Mutations in a minibinder against a Nitrosomonas phage capsid-like protein

Target sequence: MNQQMEKPSTNGEAVQKVMDAFTSFKASHDEKFNGLQEQADRLEEILNRPLNGIPKAEVSQPNRFAVTVSGKIVPVLGREDSLSNYFRPQPSYGEPEWNLEDFVRNSMGISSRSNSVLERGSSTVPEFLTSRIIDDIRAKNTLIKSGALTLPLDGKTVIGRIDTDPIAYLHAEGVDDIDLSLPVFSPVELDPGLIAVQIPLSVETVSDSSNLDLLLRTSIAAAVAKKLDTLGIAALLADANIPDSAIGEDTETWIGLITAAGSHIALNGDWPKAVISNAGDYTKRISQLGGDGHWVSKPPELLPMSDLFTTSMTAGKSIMGDFEKGLLLGMRQELRLEVVRWHQPGSASHLLVAYMRGAFYTVQPGSLYRQLKTVV

Starting binder sequence: SKSKEEMMQELKAIASELFRIMKENAKTPRQIEETQEYIDEFEEAYKNGFIGVQMFVIEDALEEAQS

Predicted starting complex, target first:
Amino acid sequence: MNQQMEKPSTNGEAVQKVMDAFTSFKASHDEKFNGLQEQADRLEEILNRPLNGIPKAEVSQPNRFAVTVSGKIVPVLGREDSLSNYFRPQPSYGEPEWNLEDFVRNSMGISSRSNSVLERGSSTVPEFLTSRIIDDIRAKNTLIKSGALTLPLDGKTVIGRIDTDPIAYLHAEGVDDIDLSLPVFSPVELDPGLIAVQIPLSVETVSDSSNLDLLLRTSIAAAVAKKLDTLGIAALLADANIPDSAIGEDTETWIGLITAAGSHIALNGDWPKAVISNAGDYTKRISQLGGDGHWVSKPPELLPMSDLFTTSMTAGKSIMGDFEKGLLLGMRQELRLEVVRWHQPGSASHLLVAYMRGAFYTVQPGSLYRQLKTVV
Amino acid sequence: SKSKEEMMQELKAIASELFRIMKENAKTPRQIEETQEYIDEFEEAYKNGFIGVQMFVIEDALEEAQS
Repeated sequence: MNQQMEKPSTNGEAVQKVMDAFTSFKASHDEKFNGLQEQADRLEEILNRPLNGIPKAEVSQPNRFAVTVSGKIVPVLGREDSLSNYFRPQPSYGEPEWNLEDFVRNSMGISSRSNSVLERGSSTVPEFLTSRIIDDIRAKNTLIKSGALTLPLDGKTVIGRIDTDPIAYLHAEGVDDIDLSLPVFSPVELDPGLIAVQIPLSVETVSDSSNLDLLLRTSIAAAVAKKLDTLGIAALLADANIPDSAIGEDTETWIGLITAAGSHIALNGDWPKAVISNAGDYTKRISQLGGDGHWVSKPPELLPMSDLFTTSMTAGKSIMGDFEKGLLLGMRQELRLEVVRWHQPGSASHLLVAYMRGAFYTVQPGSLYRQLKTVV
Repeated sequence: SKSKEEMMQELKAIASELFRIMKENAKTPRQIEETQEYIDEFEEAYKNGFIGVQMFVIEDALEEAQS
């Protein structure tokens, strides 16, 4: 419907008019949406202050960074790095603490806490909890397990370089006699799409669970990790720039896998560091019997290579190579939740909707190799 | 006070006007694609009745339109 906005004379004025309408909408529905955001913003402010104190545990800090096309430096996380270590909780300051269990229970109308400020149908998750959930997502995701890096995003970002030493990078910009440059690739715009997942909730599970927080975090992380896995693998299989297999590189045999690894070496000069296979193909490969009826074991040359599988991979296909060089997860640090009443056949009465923005990006497709089952 | 359906209709009106402006301003193939992605995201959220997701899409699209 074309509502006539009063006298917009420029695009800036037209957008501002829509912004004002949206702000009025939020103000009209303030009780449902604002309280949890205010708590999240306050907790983030407290946690981000440069305070005294050595971190409770000396955990790894990222050694890598990405350089935007404008020269801005942003951190990059490897498989062993933890986002939540950057957002270590501080001791409570007497403020009400946001609680995932209370949010869900209050939203379903089953809370025993009469004074909770968390009785709202939709919420932004505090950054410290979001970073823990992102770590859980990364731990469950097959592409991250194979070595893909993660770049936490604040917004649309364009990168063309990943560096292992930010001090050396800054020094090299000012001094010609230091050659510490890292691989440079074509600029990649990181503007991830929406990920929305639905987790069925029953009153029995939410009311009776002795550890609802863990159940919910695990469920959210598993659902998002699976969605990212599905989307990322589909994108890798469709990528026009990733080299494809030759005949004889069957995904269901150790010989086919070795042949594909040899083809990868011929193209890249390096042994593939990981392979991701269809779960059924992996099962067939490890179930091979020799002529004497004994198991055919994994060839010794493949032992250093991570051998991963997922149901998201298409049967008869695999992807191998150096995922640390070739693949990047761009992930916004905003996680939001909504509880929705749901009427379907079954026991679930509500849905927990978790949504955020994240996507995988191929930054060096030549570092990867696709194995396709060839029908002869 | 207001019903879920009334809130969704208000959001749809806001989103429809925003997407109309973004379509008029999209010049590059990437901008056209981005605009359609926001439209598709909003339509999915609207069909499912996810008010929070609808607002999230509008917030992100507004940031894009202001840049």

The target is a phage capsid-like C-terminal domain-containing protein from Nitrosomonas, possibly a single domain of it, and the binder has 67 residues and three helices. The site combines a target helix displaying V18, M19, F22 and F25, strands carrying L194, R336, E338, Y355 and R357, and charged loops containing K156, E189 and D191. Binder helix 1 lies against the target helix, helix 2 meets the loops and strands, and helix 3 touches all three regions.

All structures and effects on binding are computed, and none has been tested by experiment. Each variant is made from and compared with the parent, the best design up to that point.

The first variant, L62->T, replaces a helix 3 leucine that rests against target V18, M19 and F22. Predicted binding is greatly reduced, and the model finds no reliable bound arrangement. Threonine is smaller, more polar and less suited to a helix, so it probably covers this hydrophobic patch poorly.

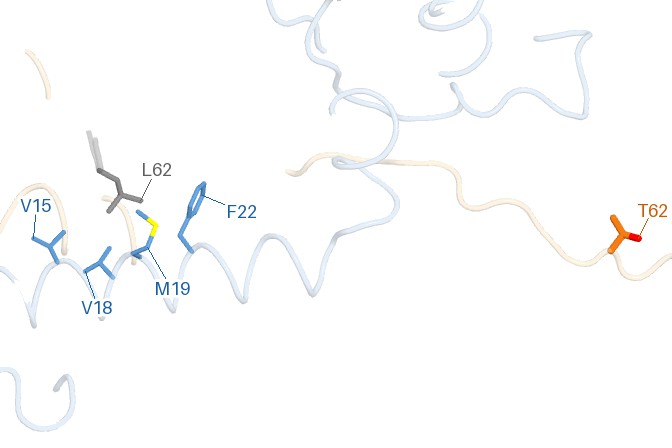
Binder L62->T on the parent's pose near target V18, M19 and F22, with the old side chain gray, the new one orange and target residues blue. Here and below, any dashes link polar atoms that lie close in one sampled model; the text follows the consensus of the predictions, so the two can differ.

D60->L changes a helix 3 aspartate that forms a salt bridge with target R357 and lies near the like-charged target E334. The variant scores far below the parent and cannot be placed with confidence. The salt bridge appears to be worth more than any relief from charge repulsion.

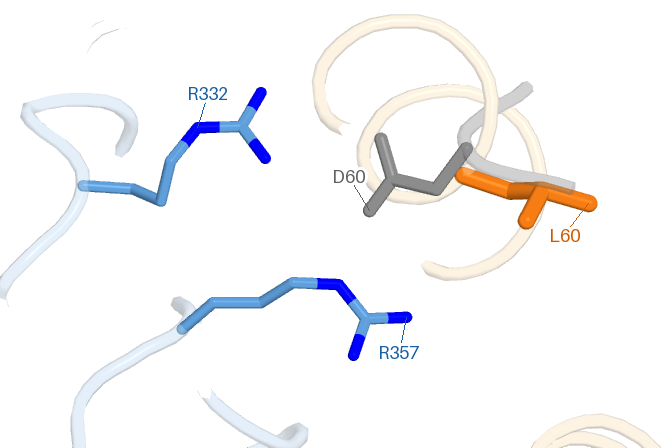
Binder D60->L on the parent's pose, beside target R332 and R357.

G52->K adds a side chain near the start of helix 3, where the glycine backbone hydrogen-bonds to target E338 and Y355. The mutation is computed to be strongly unfavorable, leaving the complex poorly defined. Glycine likely permits a close approach to the strands that lysine would obstruct.

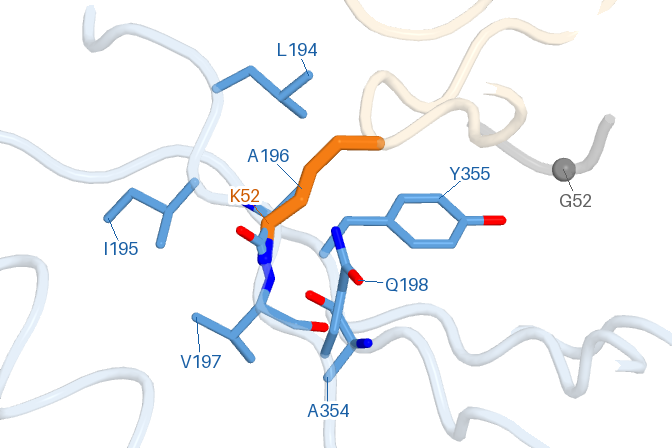
Binder G52->K on the parent's pose, near target L194, A196, Q198 and Y355.

V53->Q alters the next binder residue, a valine in contact with target Y355. This variant is expected to be a much weaker binder, and its position on the target is uncertain. A polar amide may be costly to bury where a compact hydrocarbon met the aromatic ring.

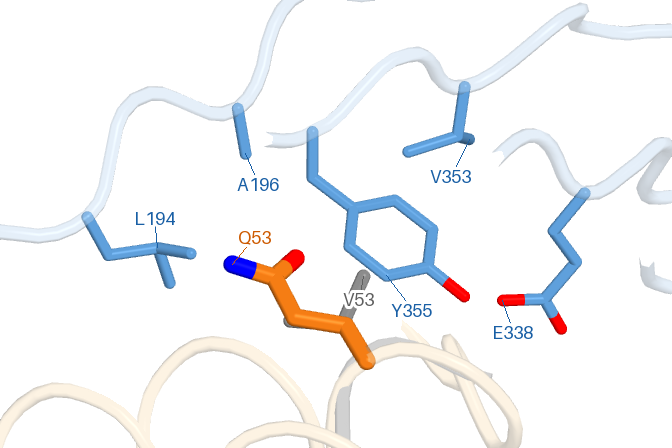
Binder V53->Q on the parent's pose, with target L194, E338 and Y355.

F50->Y adds a hydroxyl to a binder loop residue that nestles against target Q198, V340 and V353. Predicted binding is sharply reduced, with no dependable model of the complex. The largely nonpolar surface may offer neither room nor a hydrogen-bond partner for the hydroxyl.

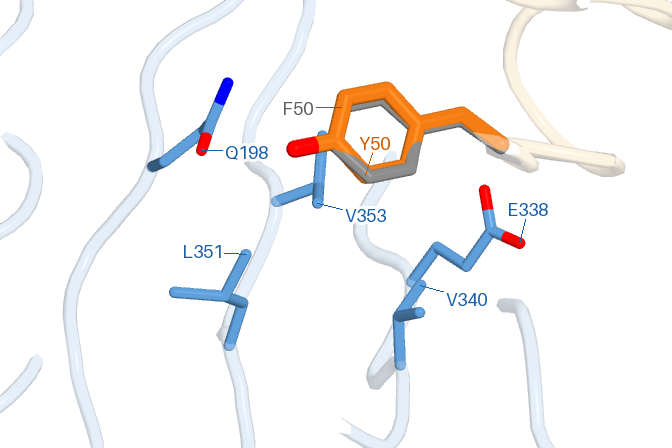
Binder F50->Y on the parent's pose, among target Q198, V340, L351 and V353.

E10->A shortens a helix 1 glutamate that lies against target F25. It scores far below the parent, and no clear binding mode emerges. Charged side chains can also pack through their carbon stems, and alanine may be too short to preserve this contact.

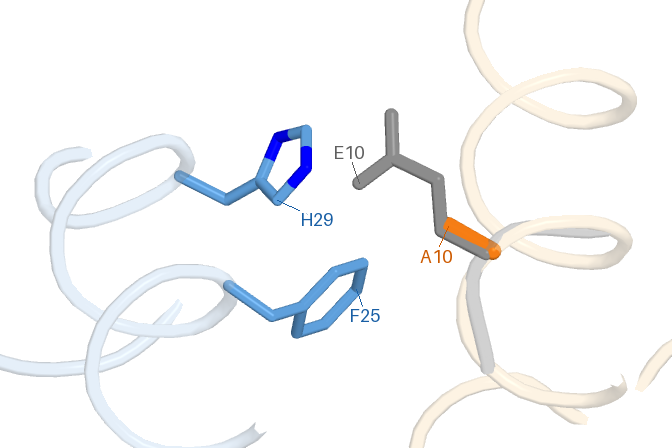
Binder E10->A on the parent's pose, near target F25 and H29.

The next variant combines K2->Y, K47->E and V53->I. In the parent, K2 near the N-terminus touches target H29, K47 in helix 2 has no persistent partner on the target, and V53 meets target Y355. The combination is computed to be highly unfavorable and yields no trustworthy placement. Isoleucine could crowd the strands, which would fit the result with the longer glutamine, but the three effects cannot be separated.

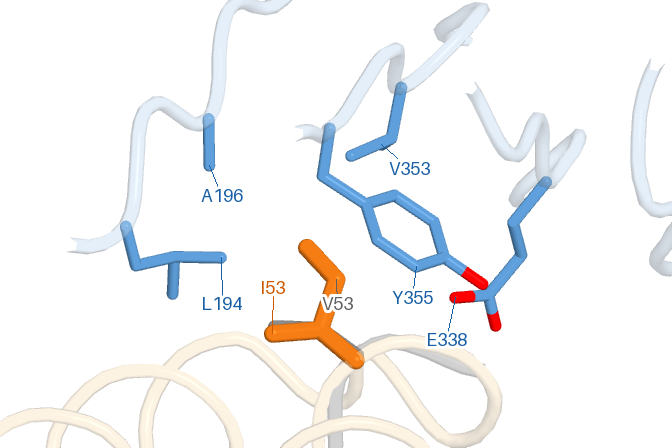
Binder V53->I on the parent's pose, with target L194, V353 and Y355.

E33->R reverses the charge of a helix 2 residue that makes no consistent contact with the target. Predicted binding is greatly improved, and this variant becomes the parent. The arginine also lacks a stable target contact in this model. Elsewhere, the backbone of binder V53 gains a hydrogen bond to target E338, and binder R30 comes near the like-charged target K156. Direct contacts at the mutated position do not explain the gain, although a positive charge plausibly suits the nearby acidic target residues E189 and D191 better than a negative one.

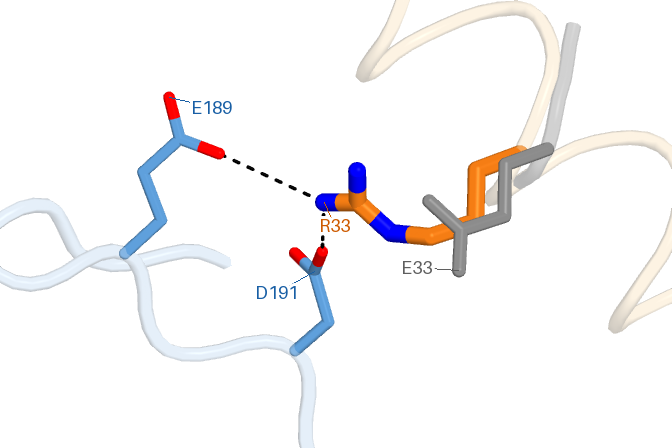
Binder E33->R, with target E189 and D191.

K23->Q, I32->K and E34->L are introduced together. Binder K23 in helix 1 and I32 in helix 2 have no lasting target contacts, while E34 in helix 2 forms a salt bridge with target K156 and sits near the like-charged target D191. The variant scores above the parent, so all three mutations are carried forward alongside R33. Binder L34 now rests against target D191, with which binder R33 forms a salt bridge in this model. Removing repulsion may outweigh the lost pairing with target K156, though no variant isolates that mutation.

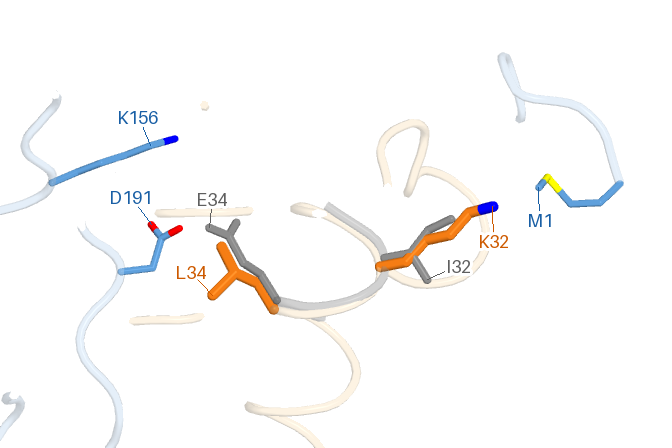
Binder E34->L and I32->K, with target M1, K156 and D191.

Another variant carries E10->V, I14->L and K27->I. In helix 1, E10 contacts target F25 and I14 fits against target A21, F22 and F25, whereas the binder loop residue K27 has no regular target partner. The result is expected to be a much weaker binder, and its bound geometry is unresolved. Reshaping two side chains that face the target helix may spoil the fit, but no single mutation can be blamed.

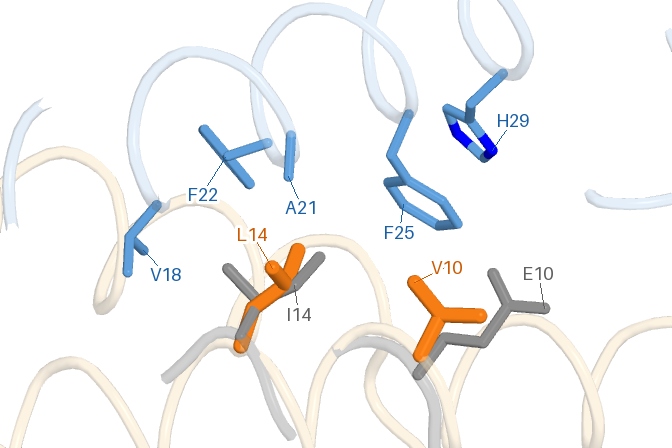
Binder I14->L and E10->V, with target V18, A21, F22, F25 and H29.

E59->D trims one methylene from a helix 3 glutamate that touches target F22 and forms a salt bridge with target R336. Predicted binding is severely reduced, and the model gives no convincing complex. Because the charge is retained, the likely causes are lost reach and aspartate's lower preference for helices.

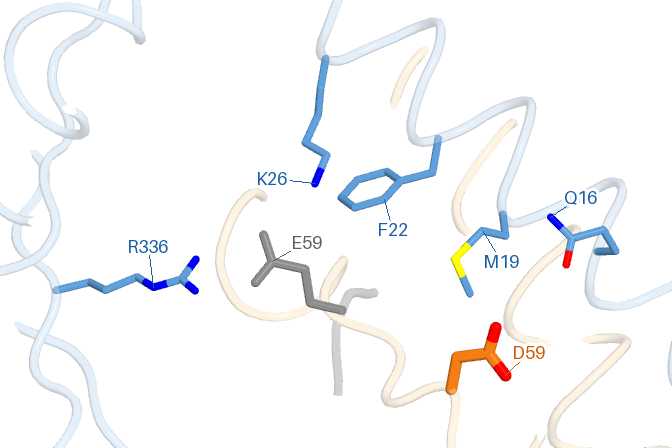
Binder E59->D on the parent's pose, near target F22, K26 and R336.

M7->Q, E41->D and I51->Y change one residue in each binder helix. M7 lies against target F25 and H29, and the I51 backbone hydrogen-bonds to target E338. E41 touches target L194, hydrogen-bonds to its backbone and pairs with target R357. This set scores far below the parent and has no well-defined bound position. A shorter acid may miss both partners of E41, although the polar glutamine or bulky tyrosine could also be responsible.

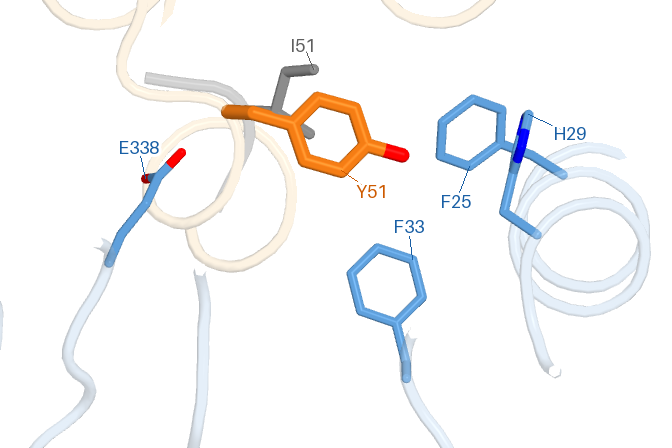
Binder I51->Y on the parent's pose, near target F25, H29, F33 and E338.

S1->D, G49->H and F50->N all fall outside the binder's helices. S1 grazes target K32, G49 lightly brushes target E338 and V340, and F50 sits against target Q198, V340 and V353. Together they are computed to be very unfavorable, and the docking is uncertain. Loss of the phenyl ring is a plausible cause, given this position's sensitivity to tyrosine, but the other mutations may contribute.

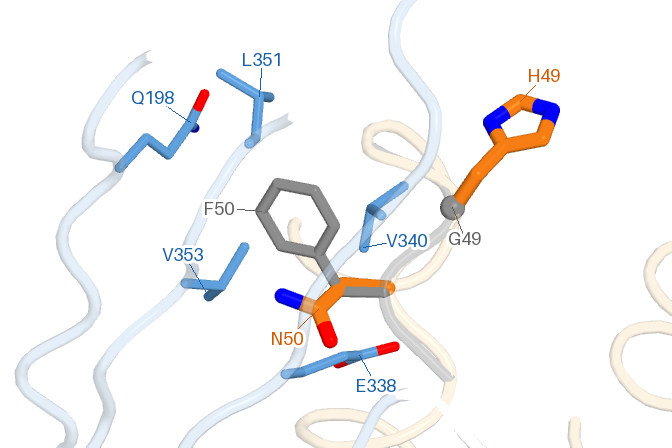
Binder F50->N and G49->H on the parent's pose, with target Q198, E338, V340 and V353.

N48->Q, E59->N and E64->W alter helices 2 and 3. Binder N48 makes marginal contact with target Q198, E59 engages target F22 and R336, and E64 pairs with target K156. Predicted binding is much reduced, and the new contacts cannot be assigned reliably. Removing the acidic partners of target R336 and K156 probably matters, though the individual effects are unknown.

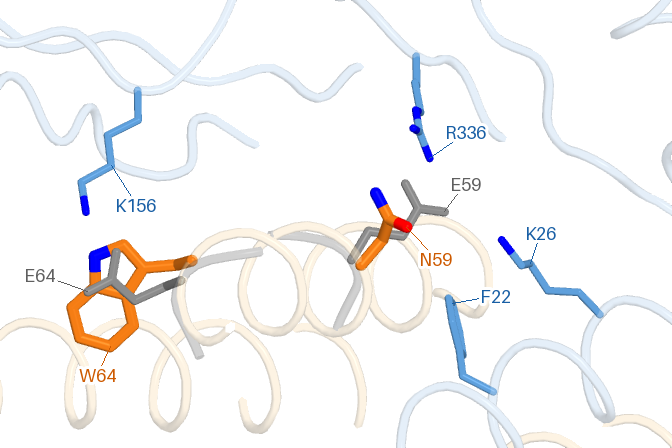
Binder E59->N and E64->W on the parent's pose, with target F22, K26, K156 and R336.

The best design overall carries K23->Q, I32->K, E33->R and E34->L, and is expected to be a much stronger binder than the starting design.

Final binder sequence: SKSKEEMMQELKAIASELFRIMQENAKTPRQKRLTQEYIDEFEEAYKNGFIGVQMFVIEDALEEAQS

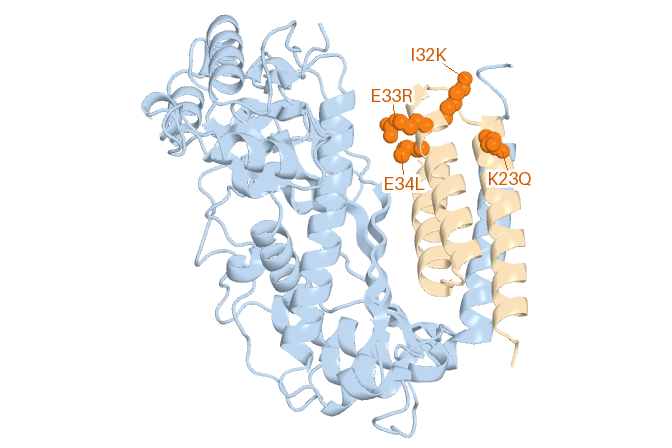
The final complex, with the target pale blue, the binder pale orange and side chains that differ from the start as orange spheres.

The predictions favor a binder that covers the target helix with nonpolar side chains, notably L62, and keeps a side chain longer than alanine at E10. Binder M7, L11, I14, M55 and I58 complete this face, and F56 spreads across the strands, although none of these was varied alone. Against the strands, the preferred binder residues are phenylalanine at 50, glycine at 52 and a compact valine at 53, with the backbone of residues 51 to 53 hydrogen-bonding to target E338.

The predictions also favor matching local charge. Binder E59 and D60 supply acids of suitable length for target R336 and R357, while E41 and E64 add modeled salt bridges whose separate value is untested. Near target E189 and D191, helix 2 fares better with arginine at 33 and possibly with an uncharged residue at 34. The changes to avoid are added bulk or polarity at binder positions 50, 52 and 53, a small polar residue at 62, and shortening or neutralizing the acids that reach the target's arginines.